User: The target is bacterial D-lactate dehydrogenase (fermentative), possibly just one domain of it.

Target sequence: MRITLFSSKTYDRDSFLAANRPHGFELHFLEARLDPDTATLAAGAEVVCPFVNDVLSAPVLEKLAAGGTRLIALRSAGYNHVDLACAQRLGLPVVRVPAYSPHAVAEHTVALILGKGDRFIFRTSS

Starting nanobody sequence: DVQLQASGGGSVQAGGSLRLSCVASQNISTFIGMGWYRQVPGSQRERVALIVDDQTFYAGSVEGRFTISRDNAKNSIYLQMNNLKPEDSAVYYCRAVKGGAYWGQGTQVTVSS

Predicted structure:
Amino acid sequence: MRITLFSSKTYDRDSFLAANRPHGFELHFLEARLDPDTATLAAGAEVVCPFVNDVLSAPVLEKLAAGGTRLIALRSAGYNHVDLACAQRLGLPVVRVPAYSPHAVAEHTVALILGKGDRFIFRTSS
Amino acid sequence: DVQLQASGGGSVQAGGSLRLSCVASQNISTFIGMGWYRQVPGSQRERVALIVDDQTFYAGSVEGRFTISRDNAKNSIYLQMNNLKPEDSAVYYCRAVKGGAYWGQGTQVTVSS
Repeated sequence: MRITLFSSKTYDRDSFLAANRPHGFELHFLEARLDPDTATLAAGAEVVCPFVNDVLSAPVLEKLAAGGTRLIALRSAGYNHVDLACAQRLGLPVVRVPAYSPHAVAEHTVALILGKGDRFIFRTSS
Repeated sequence: DVQLQASGGGSVQAGGSLRLSCVASQNISTFIGMGWYRQVPGSQRERVALIVDDQTFYAGSVEGRFTISRDNAKNSIYLQMNNLKPEDSAVYYCRAVKGGAYWGQGTQVTVSS
């Protein structure tokens, strides 16, 4: 299972590598912002972790869905940058995890693998 | 709404080949992307091969053996599956994205050793 981070920093890399150790997911760290042009870089990743500067407009979400994304795990407290109606139409669950909670990303990824990640449009995680 | 009809499944011995077809009810040149997924009983559907824009992407387990292609004139995508292995046995589904996500009916692929 591949997890791709956009707008990643060194702290994100260190934190996610540590949290991933017991899971062994493939981590892909991109410094680029997520936009309609960069969305295809996530193709083949089941989980995408954007940051607050990344805009998840309908064109972005459609490309992520077409590229096989099954979960969007926000590295931000806010979600105003996400077109939630579009995510719902695409069957893309969106969860909110603070940037410091790579373990919450791992939990949702495991739920997805086990088939317990029912279609959900929005969930909060702290 | 987009309707998708998958076909071309069947039984084959290991090392053999199959070609899957998926026909769409609309002009696929307007789609954001299309692709093939597969599912074994008790598991989630997993990505096999995708076309997003004009770029193709493959799961590592099938890279070099499977080829996805698109024919806009026939409103179809295909999956050429070569050097099939028993672990490729699954129900194969096509999927399209245009404003939403749409799934075809599955087609069974069974690979015997």

Advisor: Every structure and outcome here comes from computer prediction, with nothing measured in a lab.

User: Numbering each chain sequentially, what do the nanobody mutations D53Y and A101D do together?

Advisor: They bring a large predicted loss. In the starting design, D53 in CDR2 forms a salt bridge with the target's K63, and A101 in CDR3 rests against the target's L90. The variant cannot be placed reliably on the target. Tyrosine removes a matching charge and aspartate puts a charge beside a leucine, so either could be responsible. The starting design remains the template.

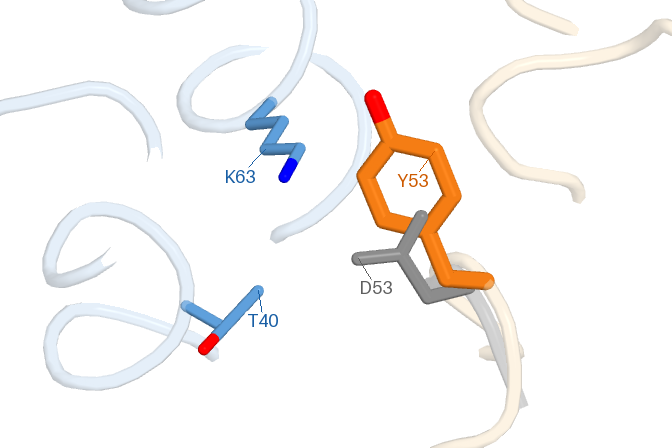
D53Y is overlaid on the template's pose near target T40 and K63, with the old side chain gray, the new one orange and target residues blue. Here and below, any dashes link polar atoms that lie close in one sampled model; the text follows the consensus of the predictions, so the two can differ.

User: What about G33A in CDR1?

Advisor: Predicted affinity decreases sharply. The binder's G33 only grazes the target's A66, and with alanine no dependable binding position emerges. There may be no room for even a methyl group, or the loop may need glycine's backbone freedom.

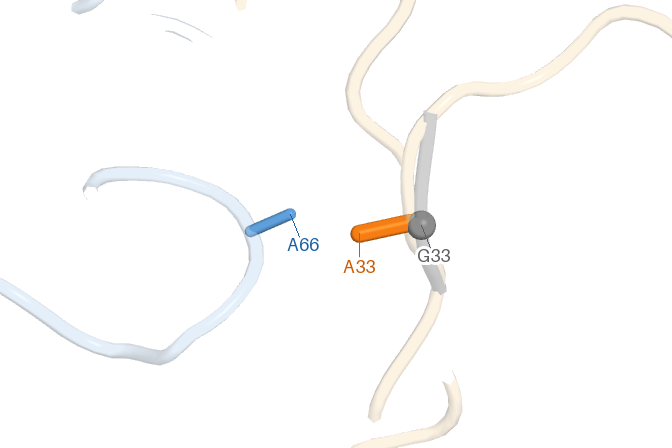
G33A is superimposed on the template's pose beside target A66.

User: And I32V, next door?

Advisor: This is a predicted gain, and the variant becomes the template. Like isoleucine, valine lies against E62 and K63 on a target helix. The partners are unchanged, so they don't explain the gain, though a side chain one carbon smaller may fit more comfortably.

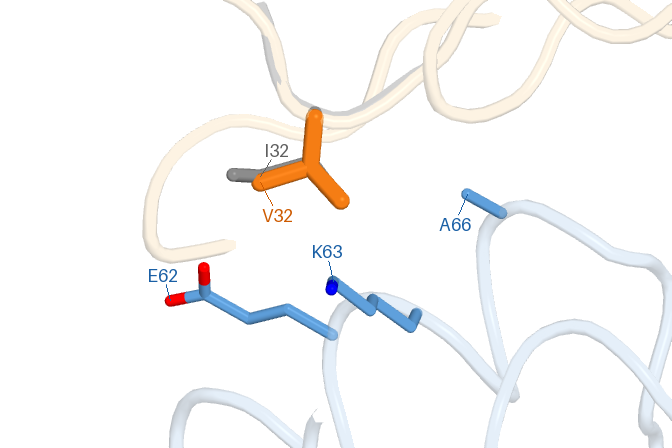
I32V is shown with target E62, K63 and A66.

User: How does L50Q with G99F fare?

Advisor: The pair gives a large predicted loss. The template's L50 covers target G67, while the backbone of its G99 hydrogen-bonds to target E62 and R89. The variant's placement is too uncertain to show new contacts. Glutamine makes a nonpolar contact polar and phenylalanine may crowd CDR3, but their effects can't be separated.

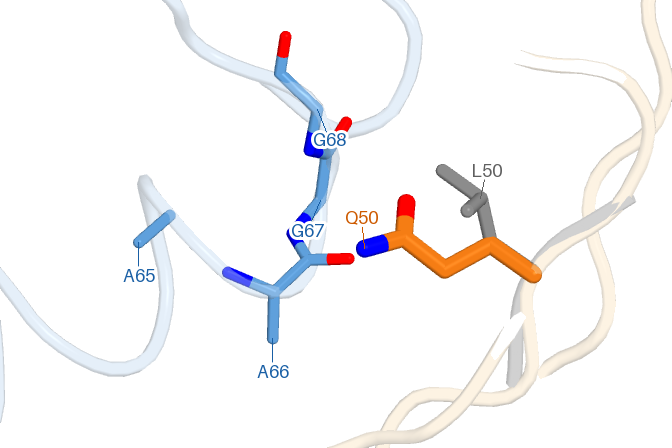
L50Q is laid over the template's pose near target A65, A66, G67 and G68.

User: What does F57L do in CDR2?

Advisor: Predicted affinity decreases. Leucine still touches the target's A43, as phenylalanine does. However, the binder's R47 loses its hydrogen bond and packing with target G44, and its V97 loses contact with target A65. The aromatic ring may help hold the nanobody at an angle that supports those contacts.

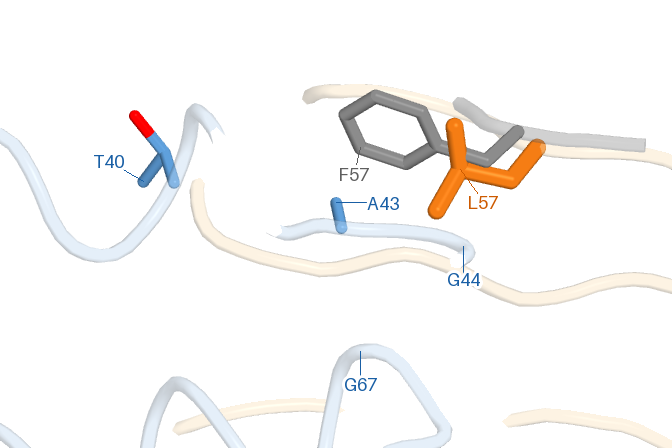
F57L appears with target T40, A43, G44 and G67.

User: Suppose V32G is combined with L50I?

Advisor: The result is a predicted loss. Glycine merely brushes target E62, K63 and A66, while isoleucine keeps leucine's contact with target G67. The binder's V52 picks up target T40 and K63, and its Q55 also reaches T40. Meanwhile, binder Q44 and G99 lose hydrogen bonds to target R70 and R89 respectively, and binder A101 leaves target L90. This suggests a tilt toward CDR2, which either mutation could cause.

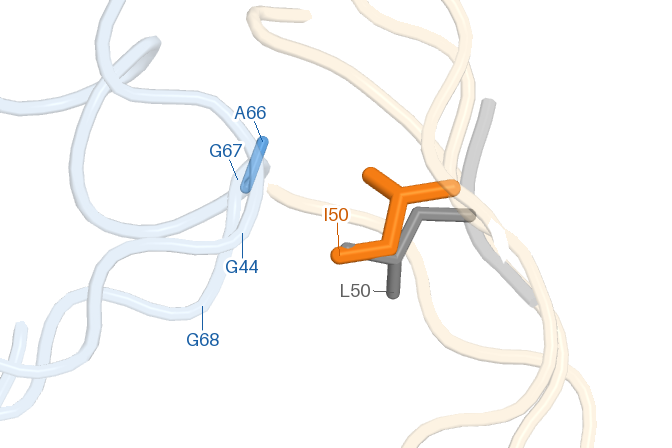
L50I is shown among target G44, A66, G67 and G68.

User: What happens with V32E?

Advisor: Predicted affinity decreases greatly, and no reliable complex emerges. The binder's valine sits against target E62 and K63. Glutamate could in principle pair with the lysine, but repulsion from E62 or the cost of burying a charge probably outweighs that.

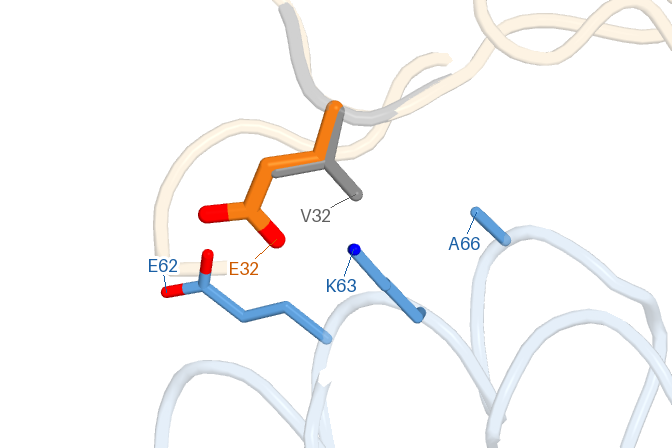
V32E is overlaid on the template's pose beside target E62, K63 and A66.

User: And G33I together with F57H?

Advisor: That is a large predicted loss, with no trustworthy placement. Isoleucine adds bulk where glycine just reaches target A66, and histidine puts a more polar ring where phenylalanine meets target A43. The G33A result makes isoleucine a likely cause, although histidine may contribute.

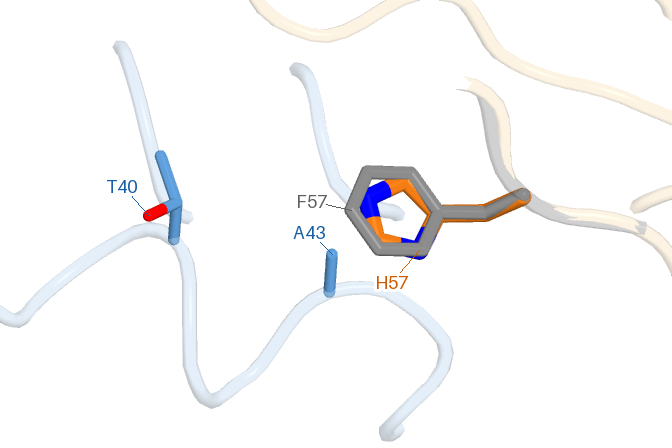
F57H is superimposed on the template's pose near target T40 and A43.

User: What comes of A101P in CDR3?

Advisor: A large predicted loss follows. Proline rests on the target's L90 just as alanine does, so the contacts don't account for it. Proline restricts the backbone and removes its amide hydrogen, which may strain the loop.

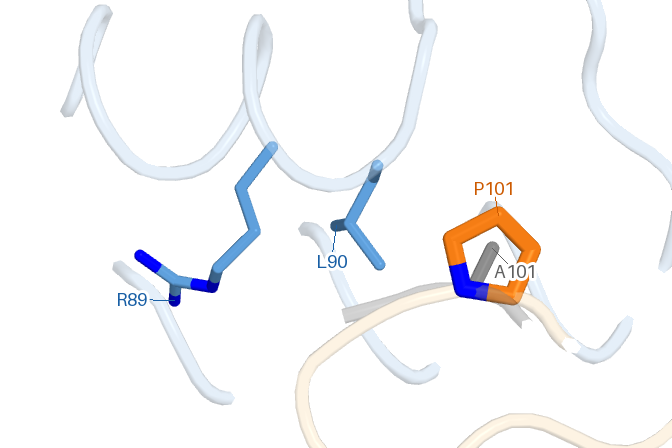
A101P is drawn with target R89 and L90.

User: How about R95K with G99S?

Advisor: Predicted affinity decreases steeply. In the template, R95 hydrogen-bonds to the backbone of target A65, and G99 bonds through its own backbone to target E62 and R89. The variant has no convincing docked arrangement. Lysine keeps the charge but may lack arginine's reach, and serine may disturb the loop.

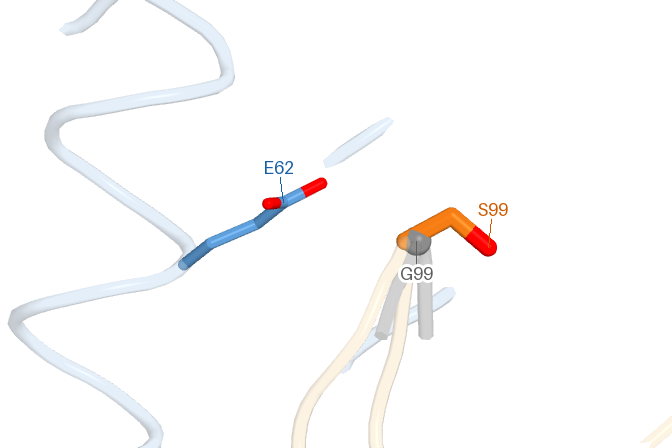
G99S is laid over the template's pose next to target E62.

User: What if V32I is paired with G99N?

Advisor: The predicted loss is large. Isoleucine touches target E62 and K63 as valine does, though it undoes the earlier gain. Asparagine keeps glycine's backbone hydrogen bond to target R89 but loses the one to E62. The drop exceeds what the reversal alone would suggest, so both mutations probably contribute.

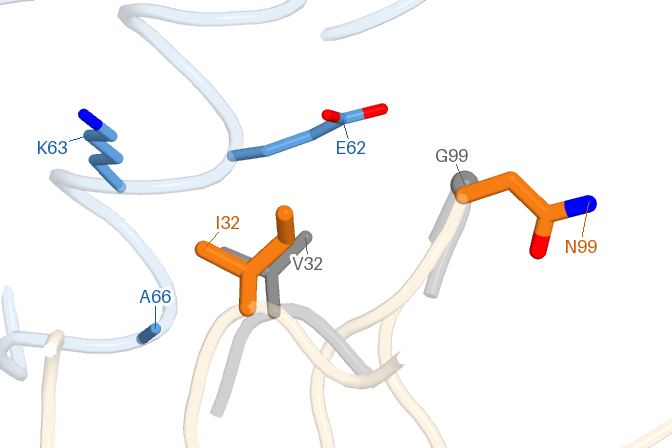
V32I and G99N are shown with target E62, K63 and A66.

User: And F57Y with G99D?

Advisor: Predicted affinity is essentially unchanged, and the template stays. Tyrosine preserves an aromatic contact with target A43. Aspartate, like asparagine, keeps the backbone bond to target R89 and loses the one to E62. Losing that bond therefore needn't be costly, unless tyrosine is compensating.

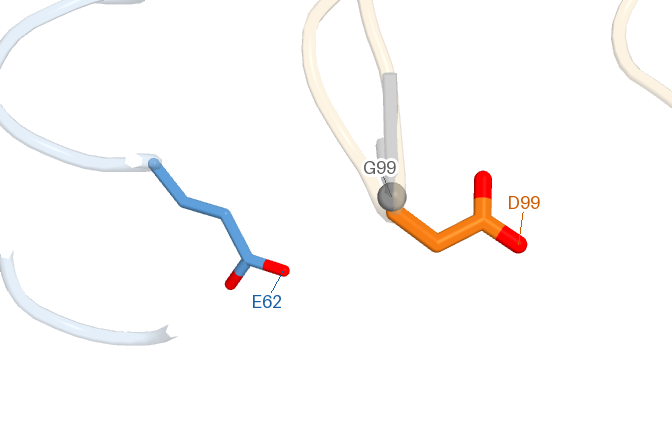
G99D appears beside target E62.

User: What is the effect of V32L?

Advisor: It gives a predicted loss. Leucine keeps valine's contact with target E62 but not K63. The binder also loses D53's salt bridge to target K63, V52's contact with target A66 and V97's with target E62. The longer, differently branched side chain may push the nanobody away from the helix.

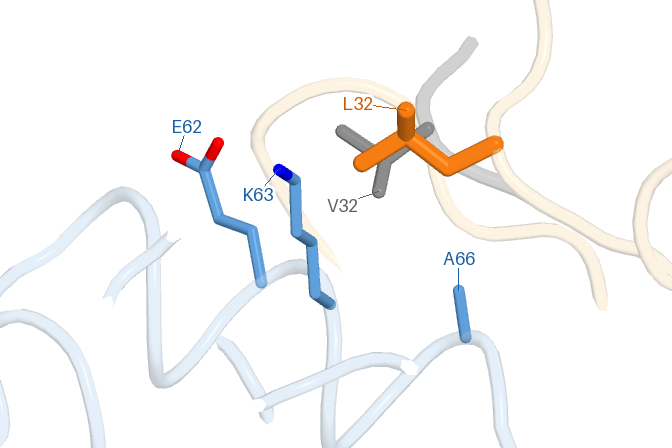
V32L is drawn with target E62, K63 and A66.

User: What about V52F and D54G in CDR2?

Advisor: Predicted affinity increases, making this the new template. Where valine touches only target A66, phenylalanine spans T40, A43, A66 and G67, small residues that plausibly leave room for a broad ring. Binder position 54 has no lasting contact before or after. The binder's A101 gains a backbone-to-backbone hydrogen bond with target R89, while its D53 loses the salt bridge to target K63. The ring is the likelier cause, but neither mutation is tested alone.

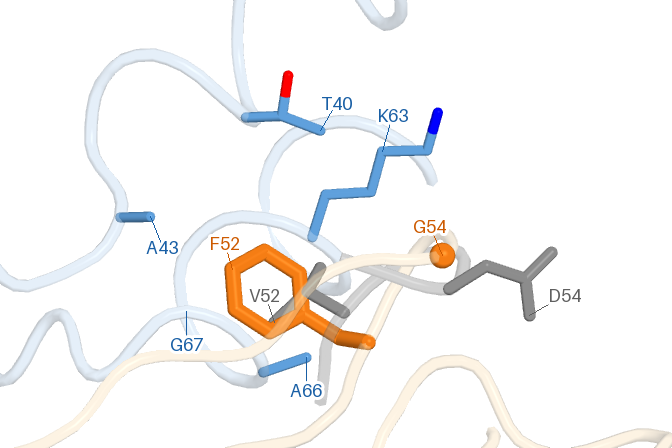
V52F and D54G are shown with target T40, A43, K63, A66 and G67.

User: How does S29L in CDR1 compare?

Advisor: Predicted affinity holds about level, so the mutation isn't kept. Neither serine nor leucine makes a consistent contact with the target, which probably leaves the added hydrophobic surface unused.

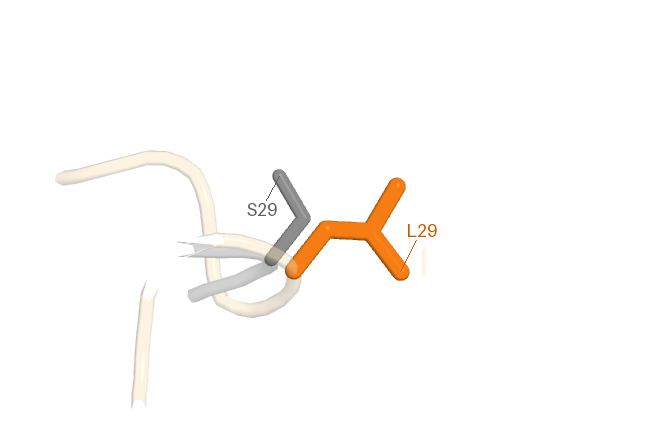
S29L is shown with no target residue near enough to draw.

User: What does G33D do?

Advisor: It causes a large predicted loss, leaving the binding position uncertain. Glycine's light touch on target A66 gives way to a charged side chain. Since alanine also fares badly, size or backbone shape is a more likely explanation than charge alone.

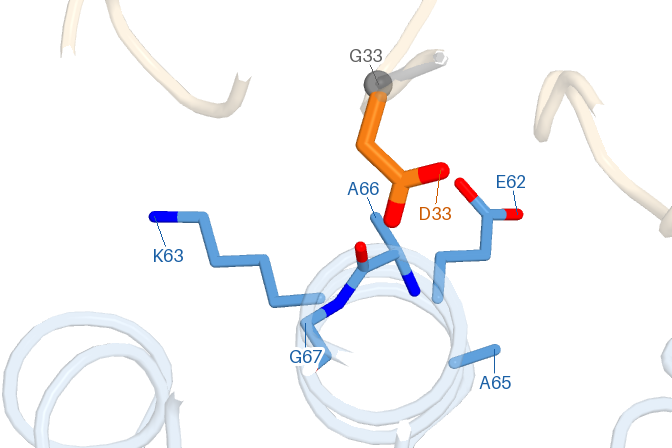
G33D is overlaid on the template's pose near target E62, K63, A65, A66 and G67.

User: And G33R with G100R?

Advisor: Predicted affinity decreases sharply, with no reliable placement. In the template, G33 skims target A66 and G100 skims target R89 and L90. Both mutations add bulk and positive charge, but the earlier results at binder position 33 point toward G33R.

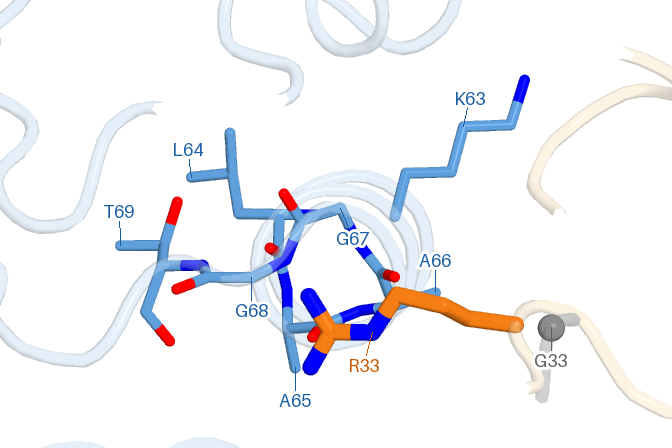
G33R is superimposed on the template's pose alongside target K63 through T69.

User: What happens with Q55K and G100R?

Advisor: They yield a predicted gain, and both enter the template. Arginine lies against target R89, which glycine hardly reaches. Despite their like charges, arginines can stack or pack along their nonpolar stems. Binder position 55 has no stable contact as either residue. The gain comes even though binder R47 loses a salt bridge to target E46, V97 its contact with target E62, and G99 its hydrogen bond to target R89. The new packing may explain it, but a contribution from lysine can't be excluded. The result also supports G33R as the problem in the previous variant.

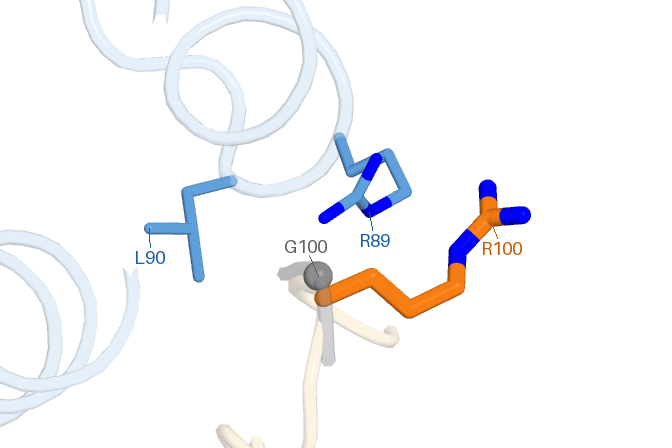
G100R is drawn with target R89 and L90.

User: Which design is best overall?

Advisor: It carries I32V, V52F, D54G, Q55K and G100R, giving a large predicted gain over the start and a confidently modelled interface.

Its sequence is: DVQLQASGGGSVQAGGSLRLSCVASQNISTFVGMGWYRQVPGSQRERVALIFDGKTFYAGSVEGRFTISRDNAKNSIYLQMNNLKPEDSAVYYCRAVKGRAYWGQGTQVTVSS

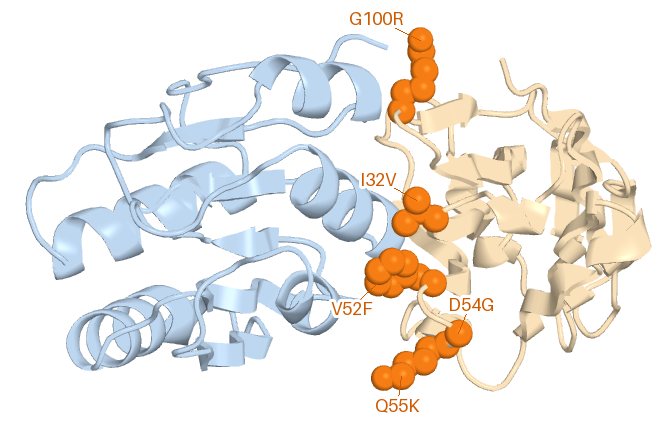
The whole complex shows the target in pale blue and the nanobody in pale orange, with side chains that differ from the start as orange spheres.

User: What does this target want from a binder?

Advisor: The predictions favor nonpolar cover for the target's small residues A43, G44, A66 and G67, supplied by the binder's L50, V97 and aromatic rings at 52 and 57. At binder position 32, compact valine suits the target helix around E62 and K63 best among the residues tried.

Hydrogen bonds surround this patch. The binder's R47 and R95 reach the target backbone at G44 and A65, and its G99 backbone bonds to target E62. The binder's R100 lies against target R89, while its A101 bonds to that residue's backbone and rests on target L90. A salt bridge to target K63 appears dispensable.

Above all, the predictions favor keeping glycine at binder position 33, since every variant replacing it shows a large predicted loss. They also argue against glutamate or leucine at 32, leucine at 57 and proline at 101.